An arginine on a helix of 50S ribosomal protein L25 from Staphylococcus aureus stands out in the site studied here, a charged residue beside a largely hydrophobic patch. The binder is a nanobody, and both chains are numbered sequentially. All structures and binding effects are computed, and only experiments could confirm them.

Target: MASLKSIIRQGKQTRSDLKQLRKSGKVPAVVYGYGTKNVSVKVDEVEFIKVIREVGRNGVIELGVGSKTIKVMVADYQFDPLKNQITHIDFLAINMSEDVLLKYQFN

Starting nanobody: EVQLVESGGGTVQPGGSLRLSCEVSGTTDIIYVMGWDRQAPGKQRELVATIIGDDSIYYADSVKGRFAISRDKDKNTVYLEMNNLKPEDTAVYYCDVILVSPGGRFLPPSWGQGTQVTVSS

Computed backbone of the complex, before any changes:
Amino acid sequence: MASLKSIIRQGKQTRSDLKQLRKSGKVPAVVYGYGTKNVSVKVDEVEFIKVIREVGRNGVIELGVGSKTIKVMVADYQFDPLKNQITHIDFLAINMSEDVLLKYQFN
Amino acid sequence: EVQLVESGGGTVQPGGSLRLSCEVSGTTDIIYVMGWDRQAPGKQRELVATIIGDDSIYYADSVKGRFAISRDKDKNTVYLEMNNLKPEDTAVYYCDVILVSPGGRFLPPSWGQGTQVTVSS
């Protein structure tokens, strides 16, 4: 299990704002699911890749969101093959119950 | 089936240089991340350098200024130029990649078999 910091994205963001985020090495993301409402965040691409190299695509991530840490997995992402770049990440907040852990460990 | 072929390891004296190569073949997936990890005896494996996408480069602090990573997209090859080598650089160096399928899904990371780098006084 690996940790990843994020920064909450407040307010309405344009297509141009998101392109600038990506140019600065950040990836826009959303967090939803158990115990959370949809929260827009951004994460550092290099740090995200380090986490994926450590725990894999289906690993559990401790995501820092504001002052809280939320256990998440990557539910989905968008990839631009022309730019060779991740453009968006969906993080699914999970409850670390016994049943949920068994599902992730064996899928 | 993806294959990673590493080369360029060997034994050098402190201050010496080596150039590692890793050719990726056997896949039509997008090669999104290419990089190098290393593992010294009795230590945990650590990330040394990585290229993310076409030109986002990361180096571990311990190798900044001494190592240079590059890739050749036409040959699907990643290189690690290692200069001013120190005894603490002695390790097995592993090439690794993250592939993205045509449907946009990350595949599990793939690793080579490793190549030994030994820096001896």

That arginine, the target's R53, initially forms salt bridges with binder D37 and D96. Binder Y32 in CDR1 hydrogen-bonds to target E45 and lies against I49, F79, N84 and I86. CDR2 covers the helix around target V46, while CDR3 reaches the strand carrying target Y77. This nanobody is the current lead until a design outperforms it.

## Design 1: D96Q, G104I

What D96Q and G104I produce is much tighter predicted binding. In CDR3, Q96 gives up the salt bridge to target R53, and I104 loses glycine's backbone hydrogen bond to Y77. Binder F106 also leaves target Y77 and I86. In exchange, binder L47 meets target R53, V100 meets Y77, and R105 meets D76. The loop appears to resettle, though these contacts do not readily explain so large a gain. Both mutations are kept in the new lead.

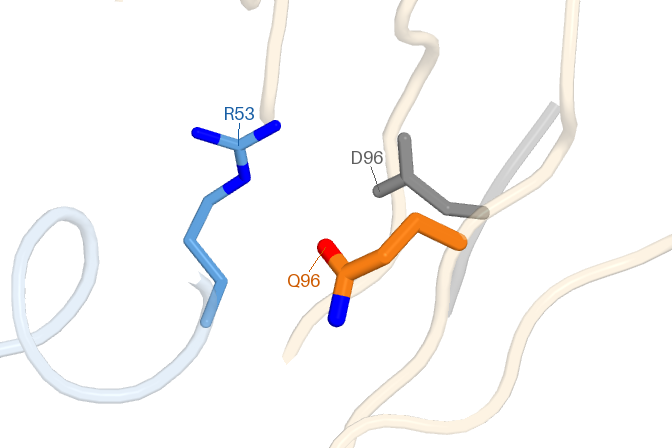
D96Q beside target R53, with the old side chain gray, the new one orange and target residues blue. Here and below, any dashes link polar atoms that lie close in one sampled model; a bond that most other predictions lack is treated as absent in the text.

## Design 2: I52V, S56L, I98M

Following I52V, S56L and I98M, the binder is predicted to bind more tightly. In CDR2, V52 retains isoleucine's contacts with target E45, V46 and I49. Where serine only grazed the surface, L56 rests on target G25, E45 and V46. In CDR3, M98 reaches target I52 and R53, whereas isoleucine lay on I49. Extra hydrophobic coverage of the helix plausibly outweighs some lost CDR3 contacts. All three mutations carry forward.

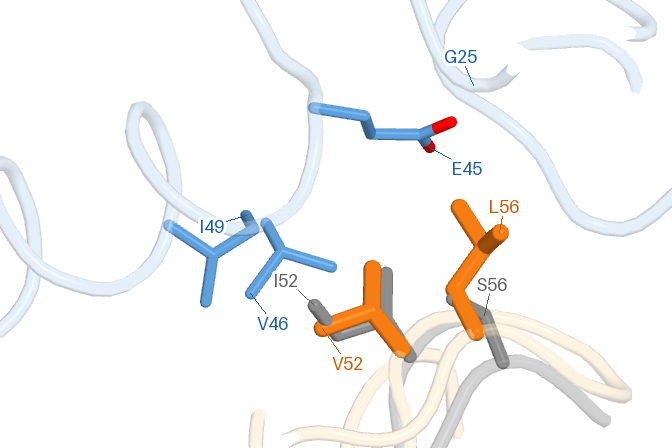
I52V and S56L with target G25, E45, V46 and I49.

## Design 3: M98V, F106Q

Let's talk about M98V and F106Q. Together they greatly hurt predicted binding. The short V98 hardly reaches target I52 and loses R53. Binder F106 lay against target G56 and R57, but polar Q106 shifts to the target's Y104. Losing nonpolar surface at both CDR3 positions may be the cost. Design 2 remains the current lead.

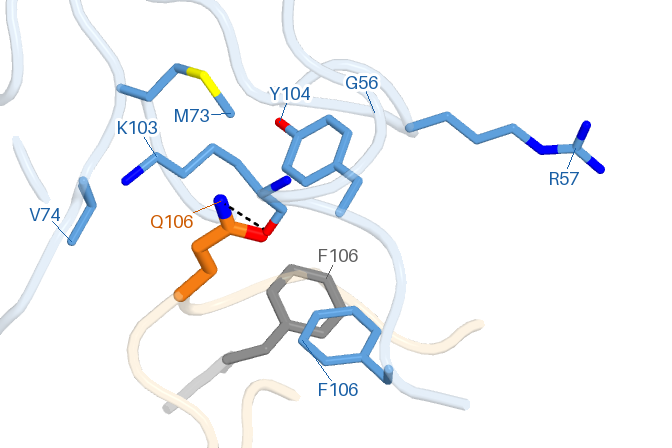
F106Q among target G56, R57, M73, V74, K103, Y104 and F106.

## Design 4: V52I, M98I, F106L

The combination of V52I, M98I and F106L is likely detrimental to predicted binding, relative to the current lead. Binder I52 touches the same residues as valine, and L106 moves onto target Y77 with a backbone hydrogen bond. However, I98 only brushes target I49 and R53, and binder R105 stops packing against D76. The branched isoleucine may lack methionine's reach. These mutations are dropped.

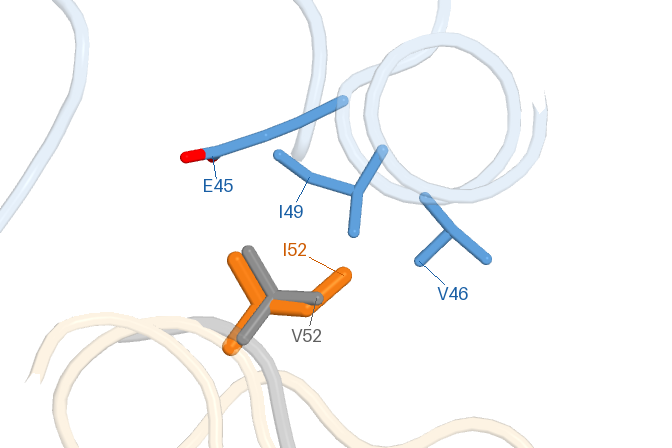
V52I against target E45, V46 and I49.

## Design 5: Y32W, R105M

Per the model, Y32W with R105M probably lowers affinity sharply. W32 still hydrogen-bonds to target E45, but trades N84 and Q85 for F48, and binder V52 and L56 lose target V46. The larger ring may be displacing CDR2. Meanwhile, neutral M105 lies on target V74 and Y77 and cannot keep arginine's salt bridge to D76. The lead stands.

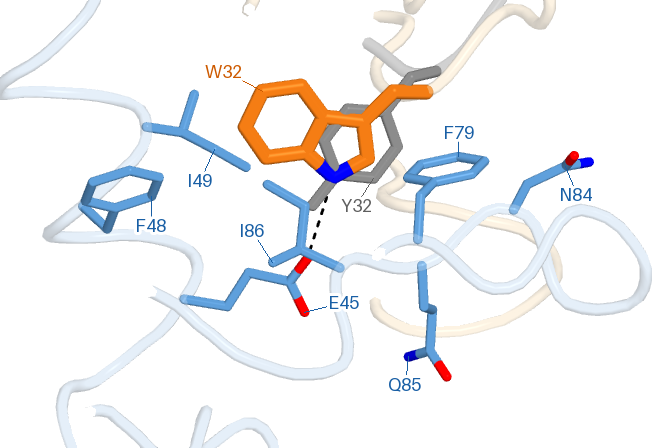
Y32W among target E45, F48, I49, F79, N84, Q85 and I86.

## Design 6: I31V, V52D, R105K

Next come I31V, V52D and R105K, a large regression in predicted binding. V31 gains a backbone hydrogen bond to target N84, but binder Y32 and D54 lose that residue. D52 replaces hydrophobic packing with a negative charge near target E45, which should repel it. K105, although still positive, rests on target A75 without bridging to D76. None is kept.

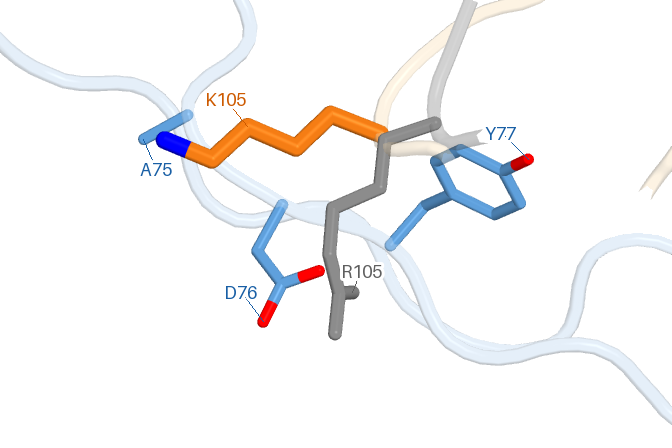
R105K near target A75, D76 and Y77.

## Design 7: V52I, M98F, F106L

What V52I, M98F and F106L produce is weaker predicted binding. As in design 4, binder I52 adds no partners and L106 moves to target Y77. F98 lies against target R53 but misses the target's I52, which methionine reached. A rigid ring may fit less well than a flexible chain, although V52I could contribute to both losses. Design 2 stays ahead.

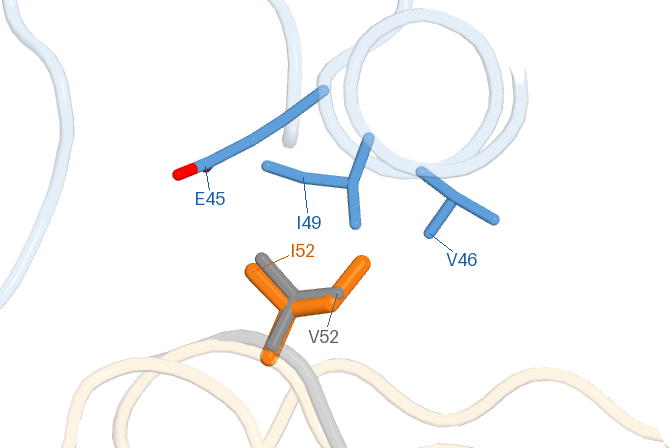
V52I beside target E45, V46 and I49.

## Design 8: V33L, R105G

Following V33L and R105G, the nanobody is expected to bind far less tightly. No reliable pose emerges, so only the old contacts offer clues. Binder V33 sat against target I49, where leucine might crowd the fit, and glycine removes the side chain that paired with target D76. Both mutations are discarded.

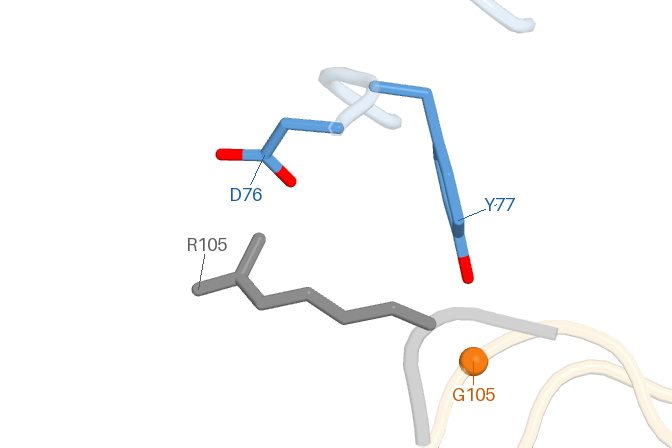
R105G with target D76 and Y77.

## Design 9: Y32R, L56Y, Q96N

Let's talk about Y32R, L56Y and Q96N. They badly hurt predicted binding and leave the pose uncertain. Arginine would bring charge into Y32's largely hydrophobic seat by target I49, F79 and I86, and tyrosine may be too bulky for L56's place on the helix. Binder Q96 had only slight contact with target R53 to lose. The lead is unchanged.

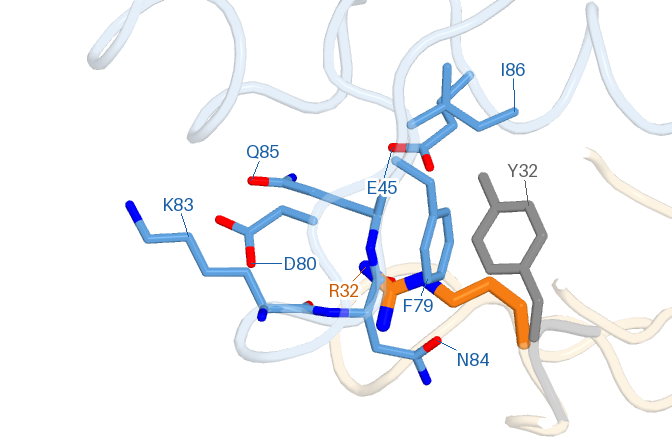
Y32R laid onto the earlier design's pose, with target E45, F79, D80, K83, N84, Q85 and I86.

## Design 10: L56I, M98R, F106L

Together, L56I, M98R and F106L are likely very detrimental to predicted binding. The binder cannot be placed with confidence. R98 would set a positive charge where methionine touched target R53, a plausible source of repulsion. Isoleucine's earlier branch might also spoil L56's fit against target G25, E45 and V46. Design 2 remains the current lead.

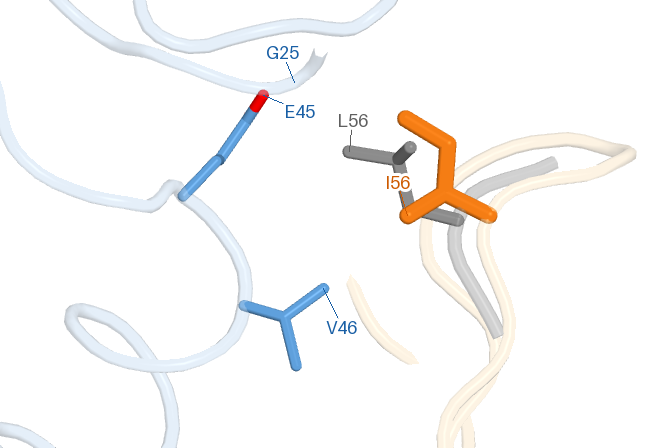
L56I laid onto the earlier design's pose, with target G25, E45 and V46.

## Design 11: I30S, Y32A, F106R

Per the model, I30S, Y32A and F106R probably lower affinity greatly. Again there is no dependable pose. Serine and alanine strip away the CDR1 side chains that covered target F79, including the tyrosine that bonded to E45. R106 could also meet a like charge in target R57, which the phenylalanine touched. All three are dropped.

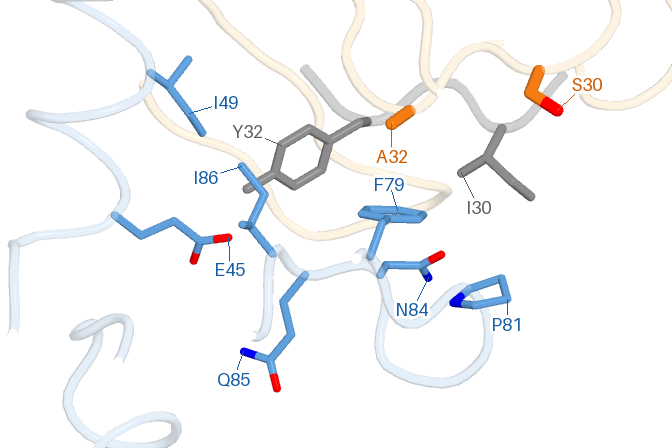
Y32A and I30S with target E45, I49, F79, P81, N84, Q85 and I86.

## Design 12: I104L, F106L

Next come I104L and F106L, an improvement in predicted binding. Binder I104 only skimmed target Y77, whereas L104 settles on F79 and P81. L106 leaves target G56 and R57 to lie on Y77 and hydrogen-bond to it through the backbone. This seating along the target's strand seems to outweigh losses elsewhere, such as binder L47's contact with R53. F106L also appeared in designs 4, 7 and 10, so the accompanying mutations evidently matter. This design becomes the current lead.

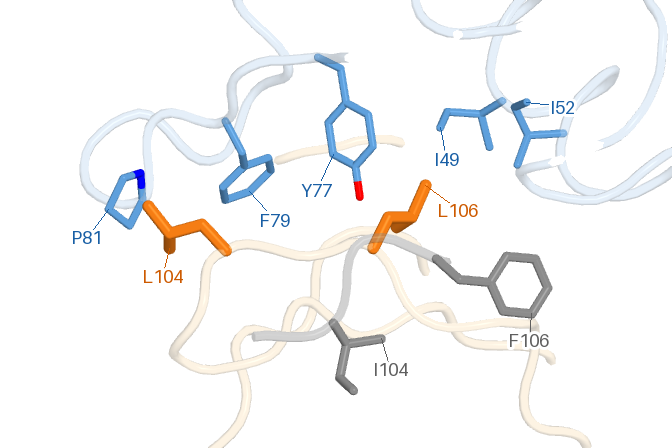
F106L and I104L with target I49, I52, Y77, F79 and P81, the earlier binder laid onto this design's pose.

## Design 13: I30L, L56V, Y58T

What I30L, L56V and Y58T produce is much weaker predicted binding. L30 keeps target F79 and P81 and adds N84. In CDR2, however, V56 loses target G25 and E45 and scarcely reaches V46, while T58 falls short of tyrosine's packing on V46 and K50. Uncovering the helix is the likeliest explanation. Design 12 holds.

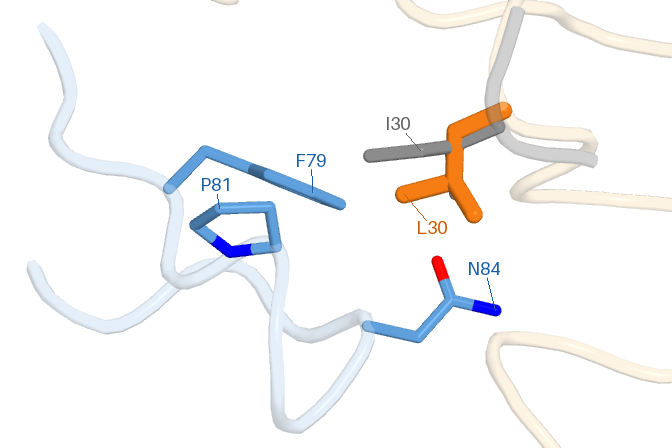
I30L beside target F79, P81 and N84.

## Design 14: Y58V, R105T

Following Y58V and R105T, the binder is predicted to bind less tightly. V58 keeps target V46 but loses K50. In the current lead, binder R105 bridges to target D76, lies on Y77 and hydrogen-bonds to its backbone, despite the nearby positive R57. T105 merely brushes Y77. Both replacements appear too short, and neither is kept.

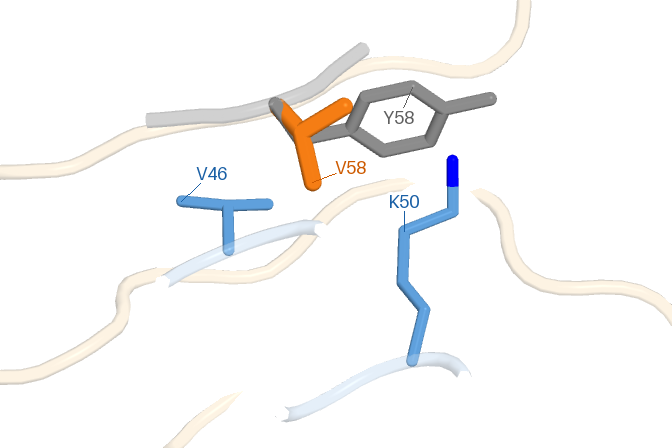
Y58V with target V46 and K50.

## Design 15: I30L, L104P, L106F

Let's talk about I30L, L104P and L106F. They hurt predicted binding. P104 keeps target F79 and gains a backbone hydrogen bond to Y77, but loses P81. Binder L30 adds target N84, and binder F106 adds F48 and I86. The contacts alone do not explain the decline, though proline might constrain the loop unfavorably. The lead stands.

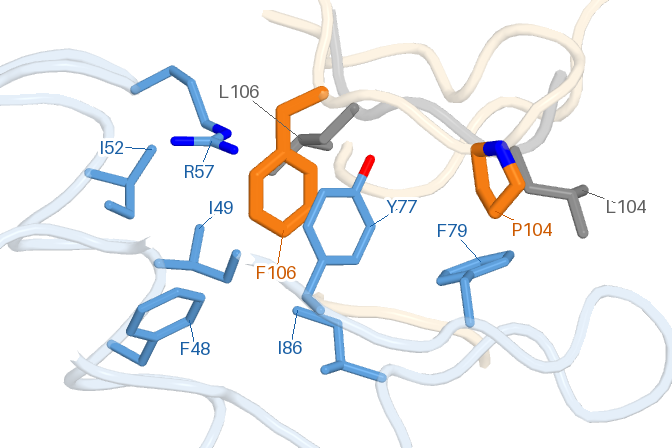
L106F and L104P among target F48, I49, I52, R57, Y77, F79 and I86.

## Design 16: D54N, V100T

D54N with V100T is likely detrimental to predicted binding. In CDR2, N54 retains the hydrogen bond to target N84 and adds one to the K83 backbone. In CDR3, T100 still touches target F79. With no contact lost, the cause is unclear, but removing a negative charge near K83 or placing a hydroxyl against F79 could be costly. Both are dropped.

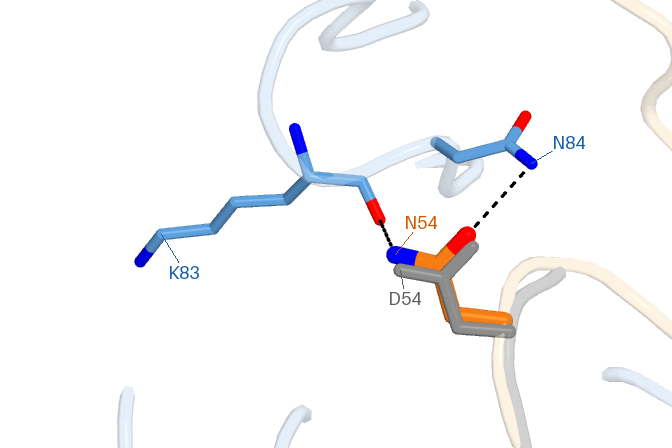
D54N with target K83 and N84.

## What the target wants

Design 12 is the best overall, with a confidently modelled interface and predicted binding far above the start. It carries I52V, S56L, D96Q, I98M, G104L and F106L.

Final nanobody: EVQLVESGGGTVQPGGSLRLSCEVSGTTDIIYVMGWDRQAPGKQRELVATIVGDDLIYYADSVKGRFAISRDKDKNTVYLEMNNLKPEDTAVYYCQVMLVSPGLRLLPPSWGQGTQVTVSS

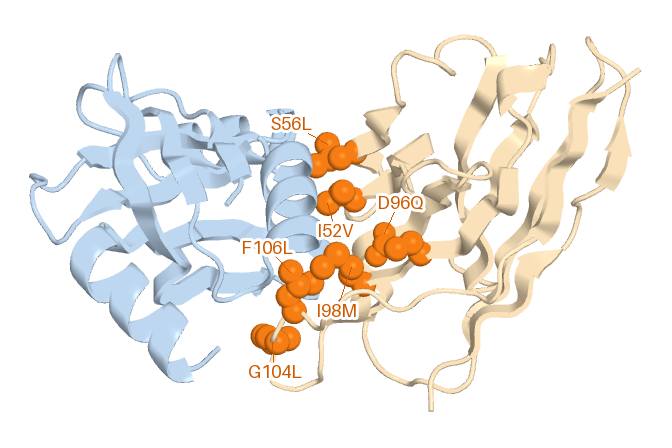
The final complex, with the target pale blue, the binder pale orange and side chains that differ from the start as orange spheres.

Because mutations came in groups, individual preferences are inferences. The predictions favor hydrophobic cover for target F79 and P81 from binder I30, V100 and L104, alongside a tyrosine at 32 that spans the patch and hydrogen-bonds to E45. On the helix, they favor compact valines at binder 33 and 52, with the longer reach of L56 and Y58 over target V46.

Polar partners matter in particular places: binder D37 for target R53, D54 for N84, and R105 for D76, with L106 beside it on Y77. Neutral glutamine serves at binder 96, and methionine is present at 98 in the best designs, although it makes no clear contact in the final pose.

The predictions argue against replacing binder Y32 or R105, shortening 56 or 58, and making the hydrophobic contacts polar. They also disfavor like charges, whether an acid at binder 52 facing target E45 or arginine at 98 or 106 near target R53 and R57.